User: The target is a putative PIN domain from Thermodesulfovibrio.

Target sequence: MNENFYLLDTSFIVAFLSSKDVHHKRALELFVQTEGIFASNFLVFQETVTVICRRAREQNMLSSNLFRIINDFFNTIMIINEIPPREEILKIMENSQFLLSFTDASLIYYSGKLKAEILTFDNNLLSIK

Starting binder: MTFKEVGEKSFVSLSTRKFIAENAELGDDNPIIQEAQAYKDYLAEELLEAIAKLDDEDEDGLI

In silico complex, binder last:
Amino acid sequence: MNENFYLLDTSFIVAFLSSKDVHHKRALELFVQTEGIFASNFLVFQETVTVICRRAREQNMLSSNLFRIINDFFNTIMIINEIPPREEILKIMENSQFLLSFTDASLIYYSGKLKAEILTFDNNLLSIK
Amino acid sequence: MTFKEVGEKSFVSLSTRKFIAENAELGDDNPIIQEAQAYKDYLAEELLEAIAKLDDEDEDGLI
């Protein structure tokens, strides 16, 4: 069985989950139109929780239901459980002239290792893909 | 279908894809894998049709 892997970054996951995100409909379309296995890692989970909590606080919409929804989403995709090699990730950040975060650089690393595409709305990641 | 309903059904689709990936060792000819693949294809067709009909005035999504 030949399965294509797609790595989801924080911008894609937030857009997929939030109807208020400007990319929401496009994220839904990409999800359905993309054939393969969706994956991510813990660094993206951490960022997703942080972003969603910040937006909910700004909109006065904090609830425990947010954490359940985020957990449910991450339980529906594949999770890379490896500890990323610090030195390789930092090298990727340097090569991007420090435009990539550590998390984004970790996705670039695994994209190469798994031969996976990255699904994102982040212009820095889009410019490197 | 609303944005929320599309989101909920999308979770079912994702779970089906994960099930197929986690059980890939059973092989493509295994009836359980064949049934899951058919369900995945059915959900994809239903979701594409629903997304095309989404009203941008509906703001009630998962989050």

Advisor: Every structure and effect described here is computed by a prediction model rather than measured.

User: With the mutation Gly61 to Pro, would the binder hold the target more firmly?

Advisor: No, the predicted hold is about as firm as before. In a binder loop, Gly61 makes a backbone hydrogen bond to target Ser19. Proline, which has no backbone NH to donate, only grazes that residue, so the bond seems dispensable. The starting design remains the parent.

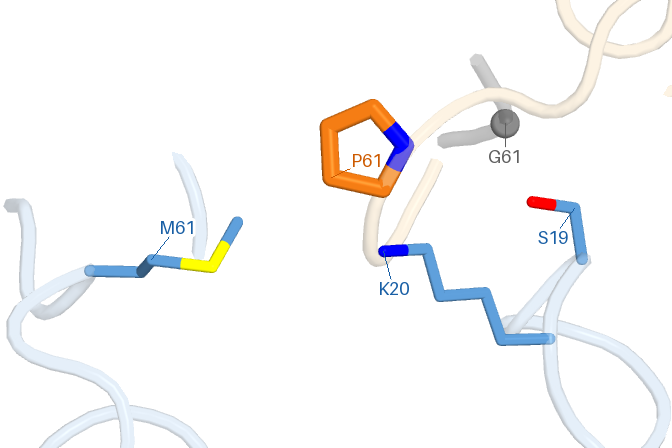
Gly61 to Pro near target Ser19, Lys20 and Met61, with the old binder overlaid on the new pose (old side chain gray, new orange, target residues blue). In every panel, a dashed line is a polar contact in that particular model; the description keeps to bonds found in a majority of the models.

User: Does Leu54 to Ile gain or lose affinity?

Advisor: Neither; predicted affinity is essentially unchanged. This loop leucine only brushes target Lys25 and Leu28, and isoleucine brushes Lys25 alone. With so little contact, the side chain's branching probably matters little. The parent stays.

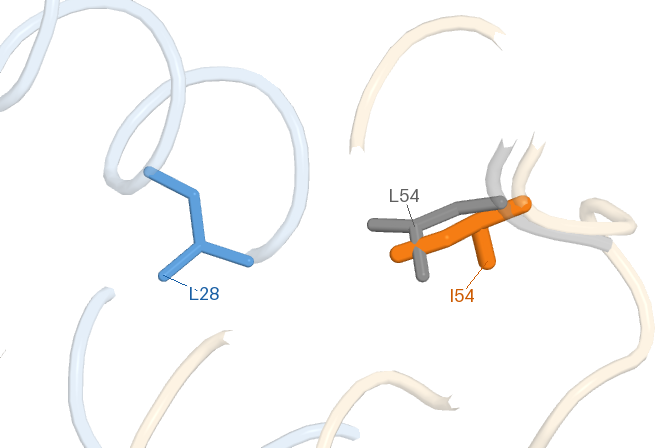
Leu54 to Ile beside target Leu28.

User: Is binding impaired by Lys18 to Asn?

Advisor: No, it is predicted to be preserved. Lys18, on the binder's first helix, hydrogen-bonds to the backbone of target Asn75 and lies against Thr76, Ile77 and Met78. The shorter asparagine gives up those contacts but bonds to the backbone of Thr76, which may compensate. Lysine is kept.

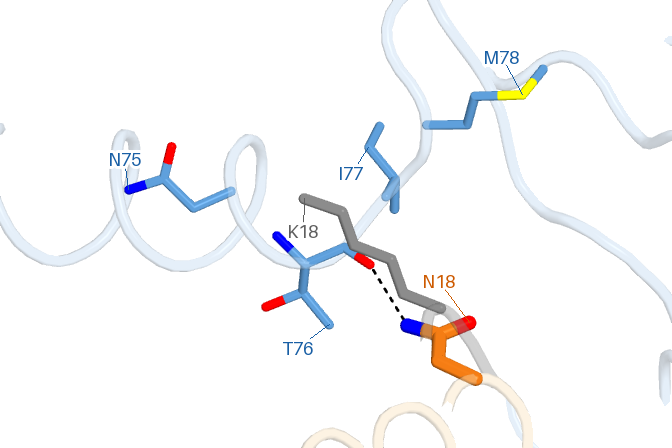
Lys18 to Asn with target Asn75, Thr76, Ile77 and Met78.

User: What does Leu62 to Met do to binding?

Advisor: Nothing, to judge by the prediction. Leu62, in the binder's tail, lightly touches target Leu17 and Ile69. Methionine, similarly sized and hydrophobic, settles against Ile69 without a clear gain, so the parent stands.

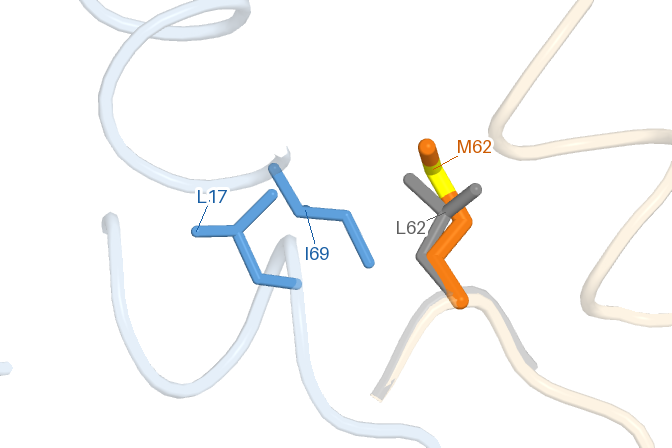
Leu62 to Met near target Leu17 and Ile69.

User: Would you expect Leu62 to Ala to loosen the binder's hold?

Advisor: Yes, the predicted hold loosens greatly, and no reliable pose emerges. Leucine's faint contacts with target Leu17 and Ile69 don't explain so large a loss. Since methionine is tolerated, the tail may need more hydrophobic bulk here than a methyl group supplies. Leucine stays.

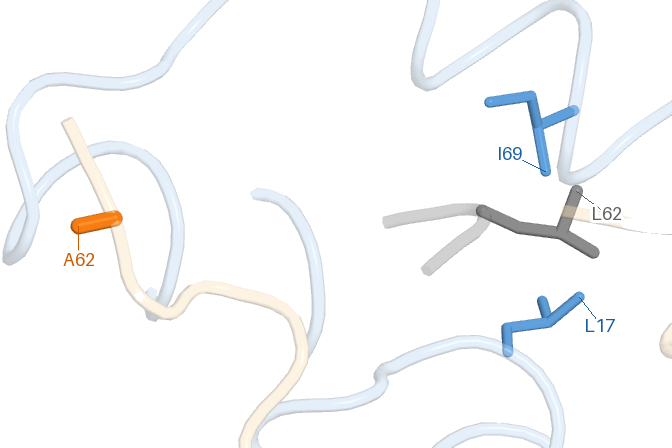
Leu62 to Ala near target Leu17 and Ile69, with the variant overlaid on the parent's pose.

User: Would Ser13 to Tyr give a firmer grip?

Advisor: Yes, a far firmer one in the prediction. Ser13, on the first helix, sits against target Phe31, whereas tyrosine rests on Val32. Its broad ring plausibly covers that hydrophobic side chain in a way serine cannot. Elsewhere, binder Leu54 meets target Lys25, while binder Phe3, Ser10 and Leu14 give up some packing. This design becomes the parent.

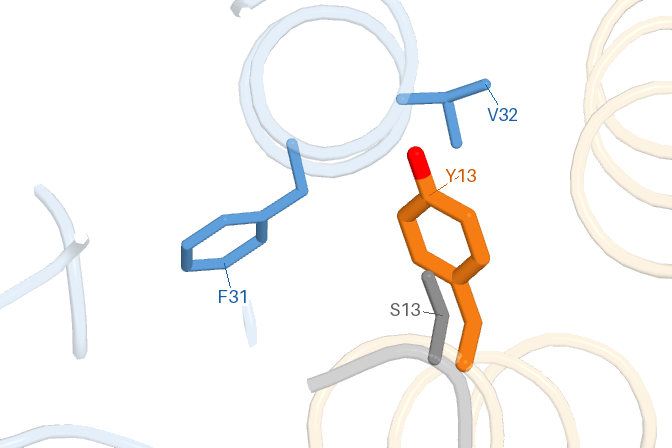
Ser13 to Tyr beside target Phe31 and Val32.

User: Tell me whether Leu62 to Phe gains or loses affinity on this parent.

Advisor: It loses predicted affinity. Where leucine skims target Leu17 and Ile69, the ring reaches Ser18, Ile52, Arg55, Ala56 and Leu66. Neighboring binder Ile63 meets target Phe16 but loses Ile52, Leu66 and its backbone bond with Ser19. The ring seems to take over some of its neighbor's contacts, though that need not explain the decline. The mutation is dropped.

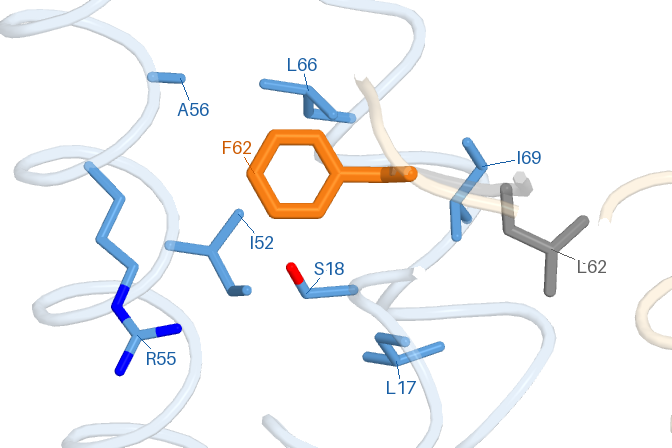
Leu62 to Phe among target Leu17, Ser18, Ile52, Arg55, Ala56, Leu66 and Ile69.

User: Does Lys18 to His impair binding?

Advisor: Yes, predicted binding is impaired. In this parent, Lys18 hydrogen-bonds to the backbones of target Asn75 and Ile77. Histidine still lies against Thr76 and Ile77 but makes neither bond. The tolerated asparagine does bond to the target's backbone, which suggests that such a link matters here. Lysine stays.

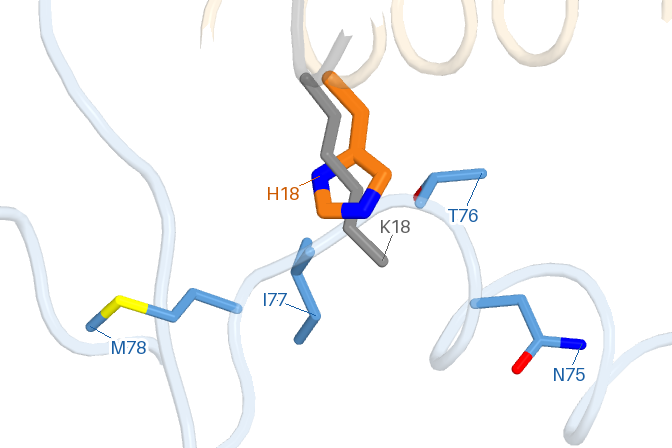
Lys18 to His with target Asn75, Thr76, Ile77 and Met78.

User: Describe the binding consequence of Phe11 to Ala.

Advisor: Decline, and a steep one in the prediction, which finds no dependable pose. Phe11 projects from the first helix onto target Phe16, Leu17, Asp72, Phe73 and Thr76. Alanine probably leaves this largely hydrophobic patch unfilled, so the parent is retained.

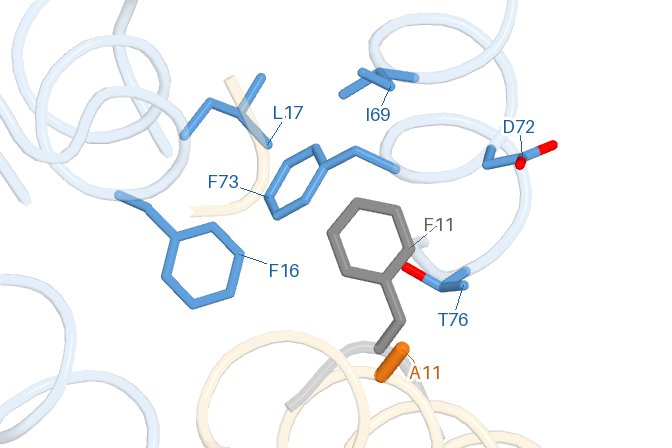
Phe11 to Ala facing target Phe16, Leu17, Ile69, Asp72, Phe73 and Thr76.

User: Would Gly61 to Phe loosen the hold?

Advisor: No, the modelled hold is about the same. Phenylalanine keeps glycine's backbone bond to target Ser19, and its ring finds no packing partner on the target. Binder Ile63 loses its own bond with Ser19 at no apparent cost. Glycine is kept.

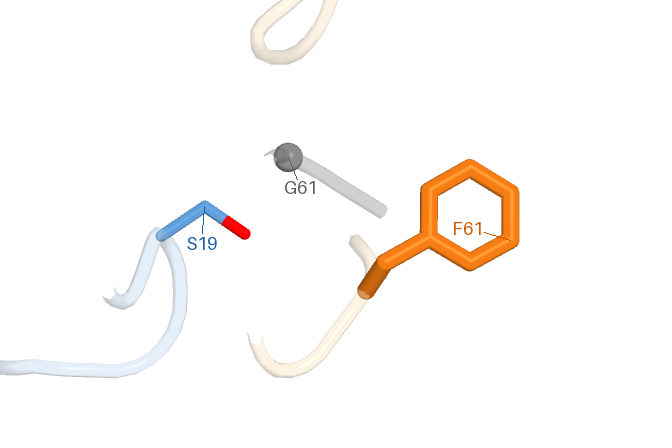
Gly61 to Phe near target Ser19, with the old binder overlaid on the new pose.

User: Would the binder hold on more firmly with Leu14 to Ile?

Advisor: No, less firmly, according to the prediction. Leu14, on the first helix, nestles against target Phe31, Phe38 and Thr76. Isoleucine keeps Phe31 and Thr76 but misses Phe38. It branches closer to the backbone, so its shape probably suits this aromatic site less well. Leucine remains.

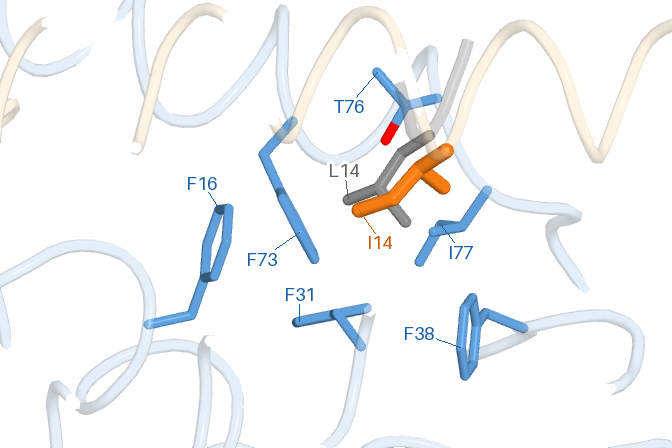
Leu14 to Ile among target Phe16, Phe31, Phe38, Phe73, Thr76 and Ile77.

User: Does affinity rise or fall with Gly7 to Glu?

Advisor: Predicted affinity falls sharply. Gly7, on the first helix, just grazes target Phe16. Glutamate presses against target His24 and hydrogen-bonds to it, so the new contacts alone don't explain the loss. A long, charged side chain may be costly where the helix runs close to a hydrophobic surface. The parent is unchanged.

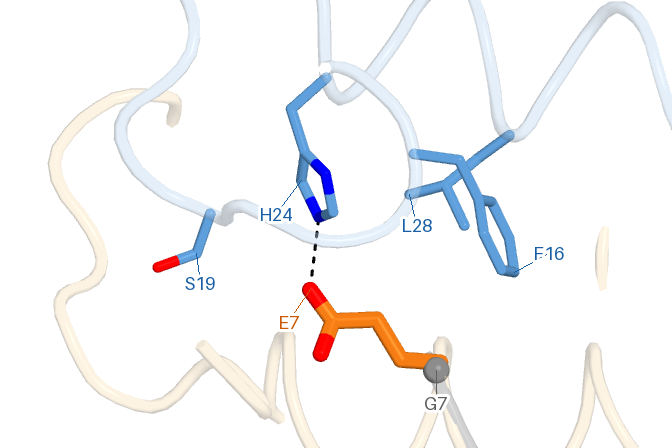
Gly7 to Glu near target Phe16, Ser19, His24 and Leu28.

User: Is binding impaired by Leu62 to Trp?

Advisor: Yes, it is predicted to be impaired. In place of leucine's light touch, tryptophan spreads over target Leu17, Ser18, Ile52, Ala56, Met61 and Leu66. As with phenylalanine, binder Ile63 shifts onto target Phe16 and loses Ile52, Leu66 and its Ser19 bond. Broader contact at one position evidently needn't improve the whole interface. Leucine is retained.

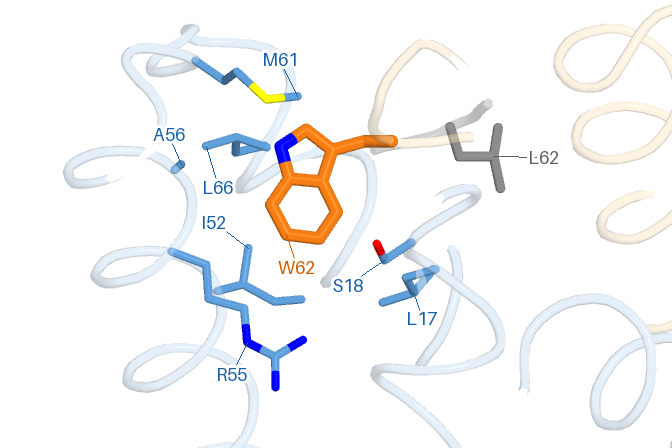
Leu62 to Trp among target Leu17, Ser18, Ile52, Arg55, Ala56, Met61 and Leu66.

User: What comes of Ser10 to Val together with Lys40 to Arg?

Advisor: Improvement, as predicted. On the first helix, Ser10 contacts target Phe16, while valine contacts both Phe16 and Phe31, a natural setting for a nonpolar side chain. On the second helix, Lys40 hardly reaches target Glu35, and arginine has no stable target contact. Binder Tyr13 also gains a hydrogen bond to the backbone of target Val32, and binder Leu62 meets Phe16. This design cannot separate the mutations' effects, and both pass into the new parent.

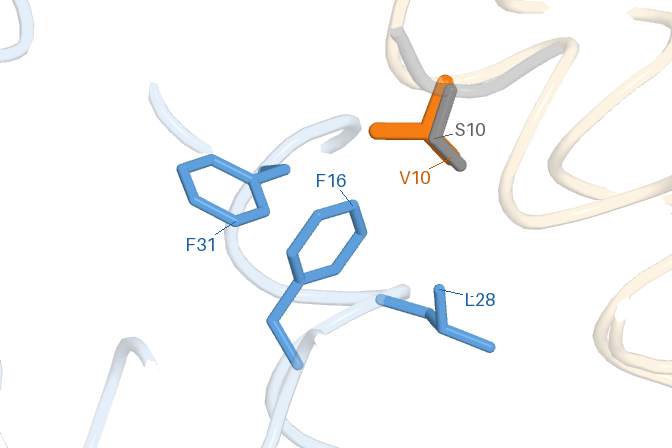
Ser10 to Val beside target Phe16, Leu28 and Phe31.

User: Would you expect Phe11 to Leu to loosen the hold?

Advisor: No, it tightens the predicted hold. Phenylalanine here touches target Phe16, Leu17, Asp72 and Phe73, and leucine keeps only Phe16 and Phe73. In the tail, binder Glu59 and Gly61 gain backbone bonds to target Ser19 as binder Ile63 loses its own. Given the alanine result, the site seems to need a substantial hydrophobic side chain, and leucine may fit more comfortably than a rigid ring. This design becomes the parent.

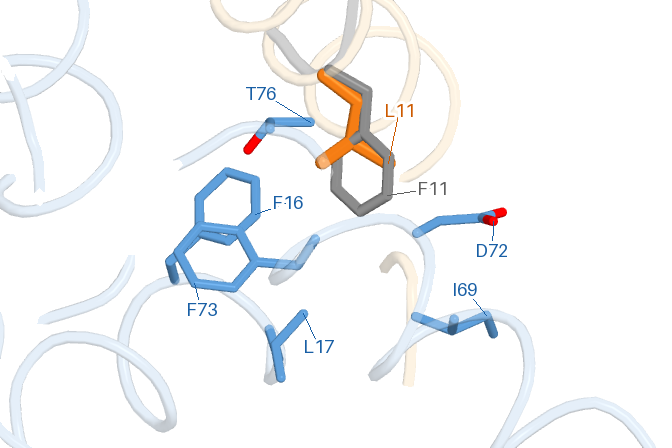
Phe11 to Leu facing target Phe16, Leu17, Ile69, Asp72, Phe73 and Thr76.

User: On this parent, would Gly61 to Pro make the grip firmer?

Advisor: No, it is modelled as about equally firm. Proline again gives up the backbone bond to target Ser19. Binder Glu59 and Ile63 also lose bonds, to target Ser19 and Leu17 respectively, while binder Leu62 gains contact with Ile69. The tail appears able to rearrange at little cost. Glycine stays.

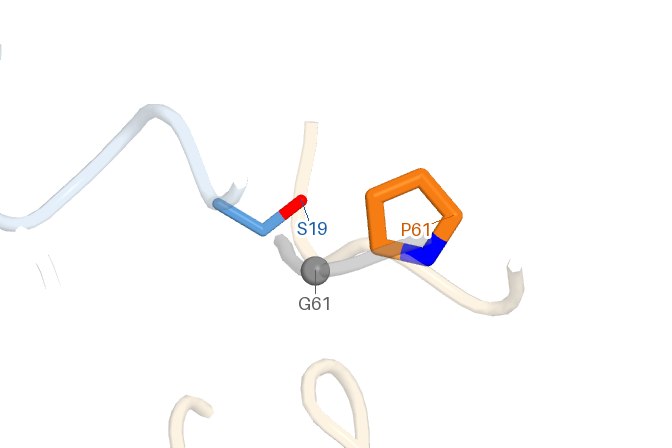
Gly61 to Pro near target Ser19.

User: Tell me whether Arg17 to Val gains or loses affinity.

Advisor: Neither; computed affinity barely moves. From the first helix, Arg17 hydrogen-bonds to the backbones of target Phe31, Thr34 and Gly36 and leans on Phe38. Valine merely brushes Gly36. New packing, including binder Lys18 on target Met78 and binder Ala21 on Ile37, may offset the loss, but the arginine's bonds appear less essential than they look. The parent is kept.

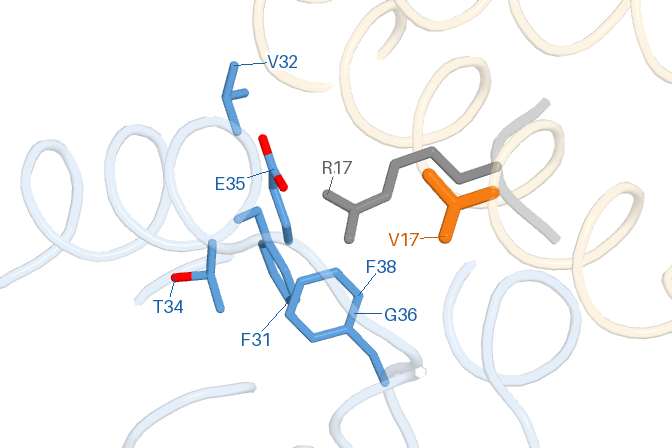
Arg17 to Val near target Phe31, Val32, Thr34, Glu35, Gly36 and Phe38.

User: Is binding impaired by Leu62 to Phe on the current parent?

Advisor: No, here it is predicted to be preserved. Leucine rests on target Phe16, whereas the ring reaches Ser18, Ile52, Arg55, Ala56, Gln59, Met61 and Leu66. Binder Ile63 again loses target Ile52 and Leu66, so that displacement alone cannot account for the earlier declines. The ring's effect seems to depend on the rest of the binder. Leucine remains.

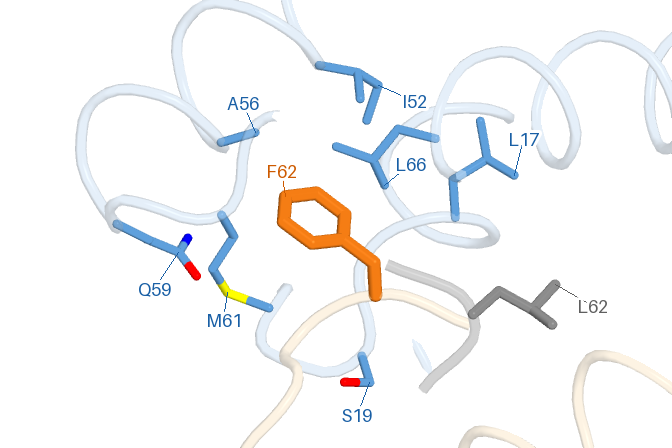
Leu62 to Phe among target Leu17, Ser19, Ile52, Ala56, Gln59, Met61 and Leu66.

User: What is the binding consequence of Arg40 to Lys?

Advisor: None, in the prediction. Arginine has no lasting target contact, and lysine scarcely touches target Glu35. This reversal suggests that Val10 supplied the earlier paired gain, although it is made with Leu11 present. The parent keeps arginine.

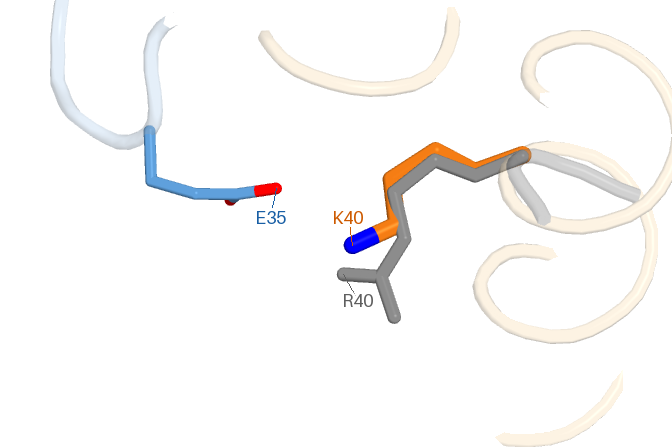
Arg40 to Lys near target Glu35.

User: Which design is best overall?

Advisor: The one combining Ser10 to Val, Phe11 to Leu, Ser13 to Tyr and Lys40 to Arg. It is predicted to bind far better than the starting design, with a confidently modelled interface.

Final binder: MTFKEVGEKVLVYLSTRKFIAENAELGDDNPIIQEAQAYRDYLAEELLEAIAKLDDEDEDGLI

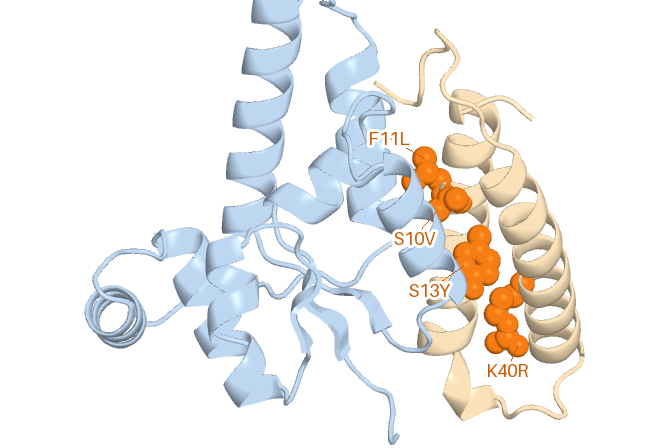
The whole final complex, with the target pale blue, the binder pale orange and side chains that differ from the start as orange spheres.

User: What does this target want from a binder?

Advisor: The predictions favor a first helix that lays well-fitted hydrophobic side chains on the target's aromatic surface. That means binder Val10 against target Phe16 and Phe31, Leu11 against Phe16 and Phe73, and Leu14 against Phe31, Phe38 and Thr76. Binder Tyr13, the largest gain, covers target Val32 and bonds to its backbone. Position 18 seems to prefer a side chain that hydrogen-bonds to the backbone around target Thr76.

Binder Leu47, Leu48 and Ile51 add packing along the target's helix from Lys25 to Gln33, and Ile63 rests on target Leu17, Ile52, Leu66 and Ile69, though none of these binder residues is varied. Position 62 does well with a medium-sized hydrophobic residue such as leucine or methionine. Binder positions 17, 40, 54 and 61 tolerate the substitutions tried.

The predictions argue against alanine at binder position 11 or 62, glutamate in place of Gly7, isoleucine at 14 and histidine at 18. Aromatic rings at 62 are neutral at best, despite touching more of the target.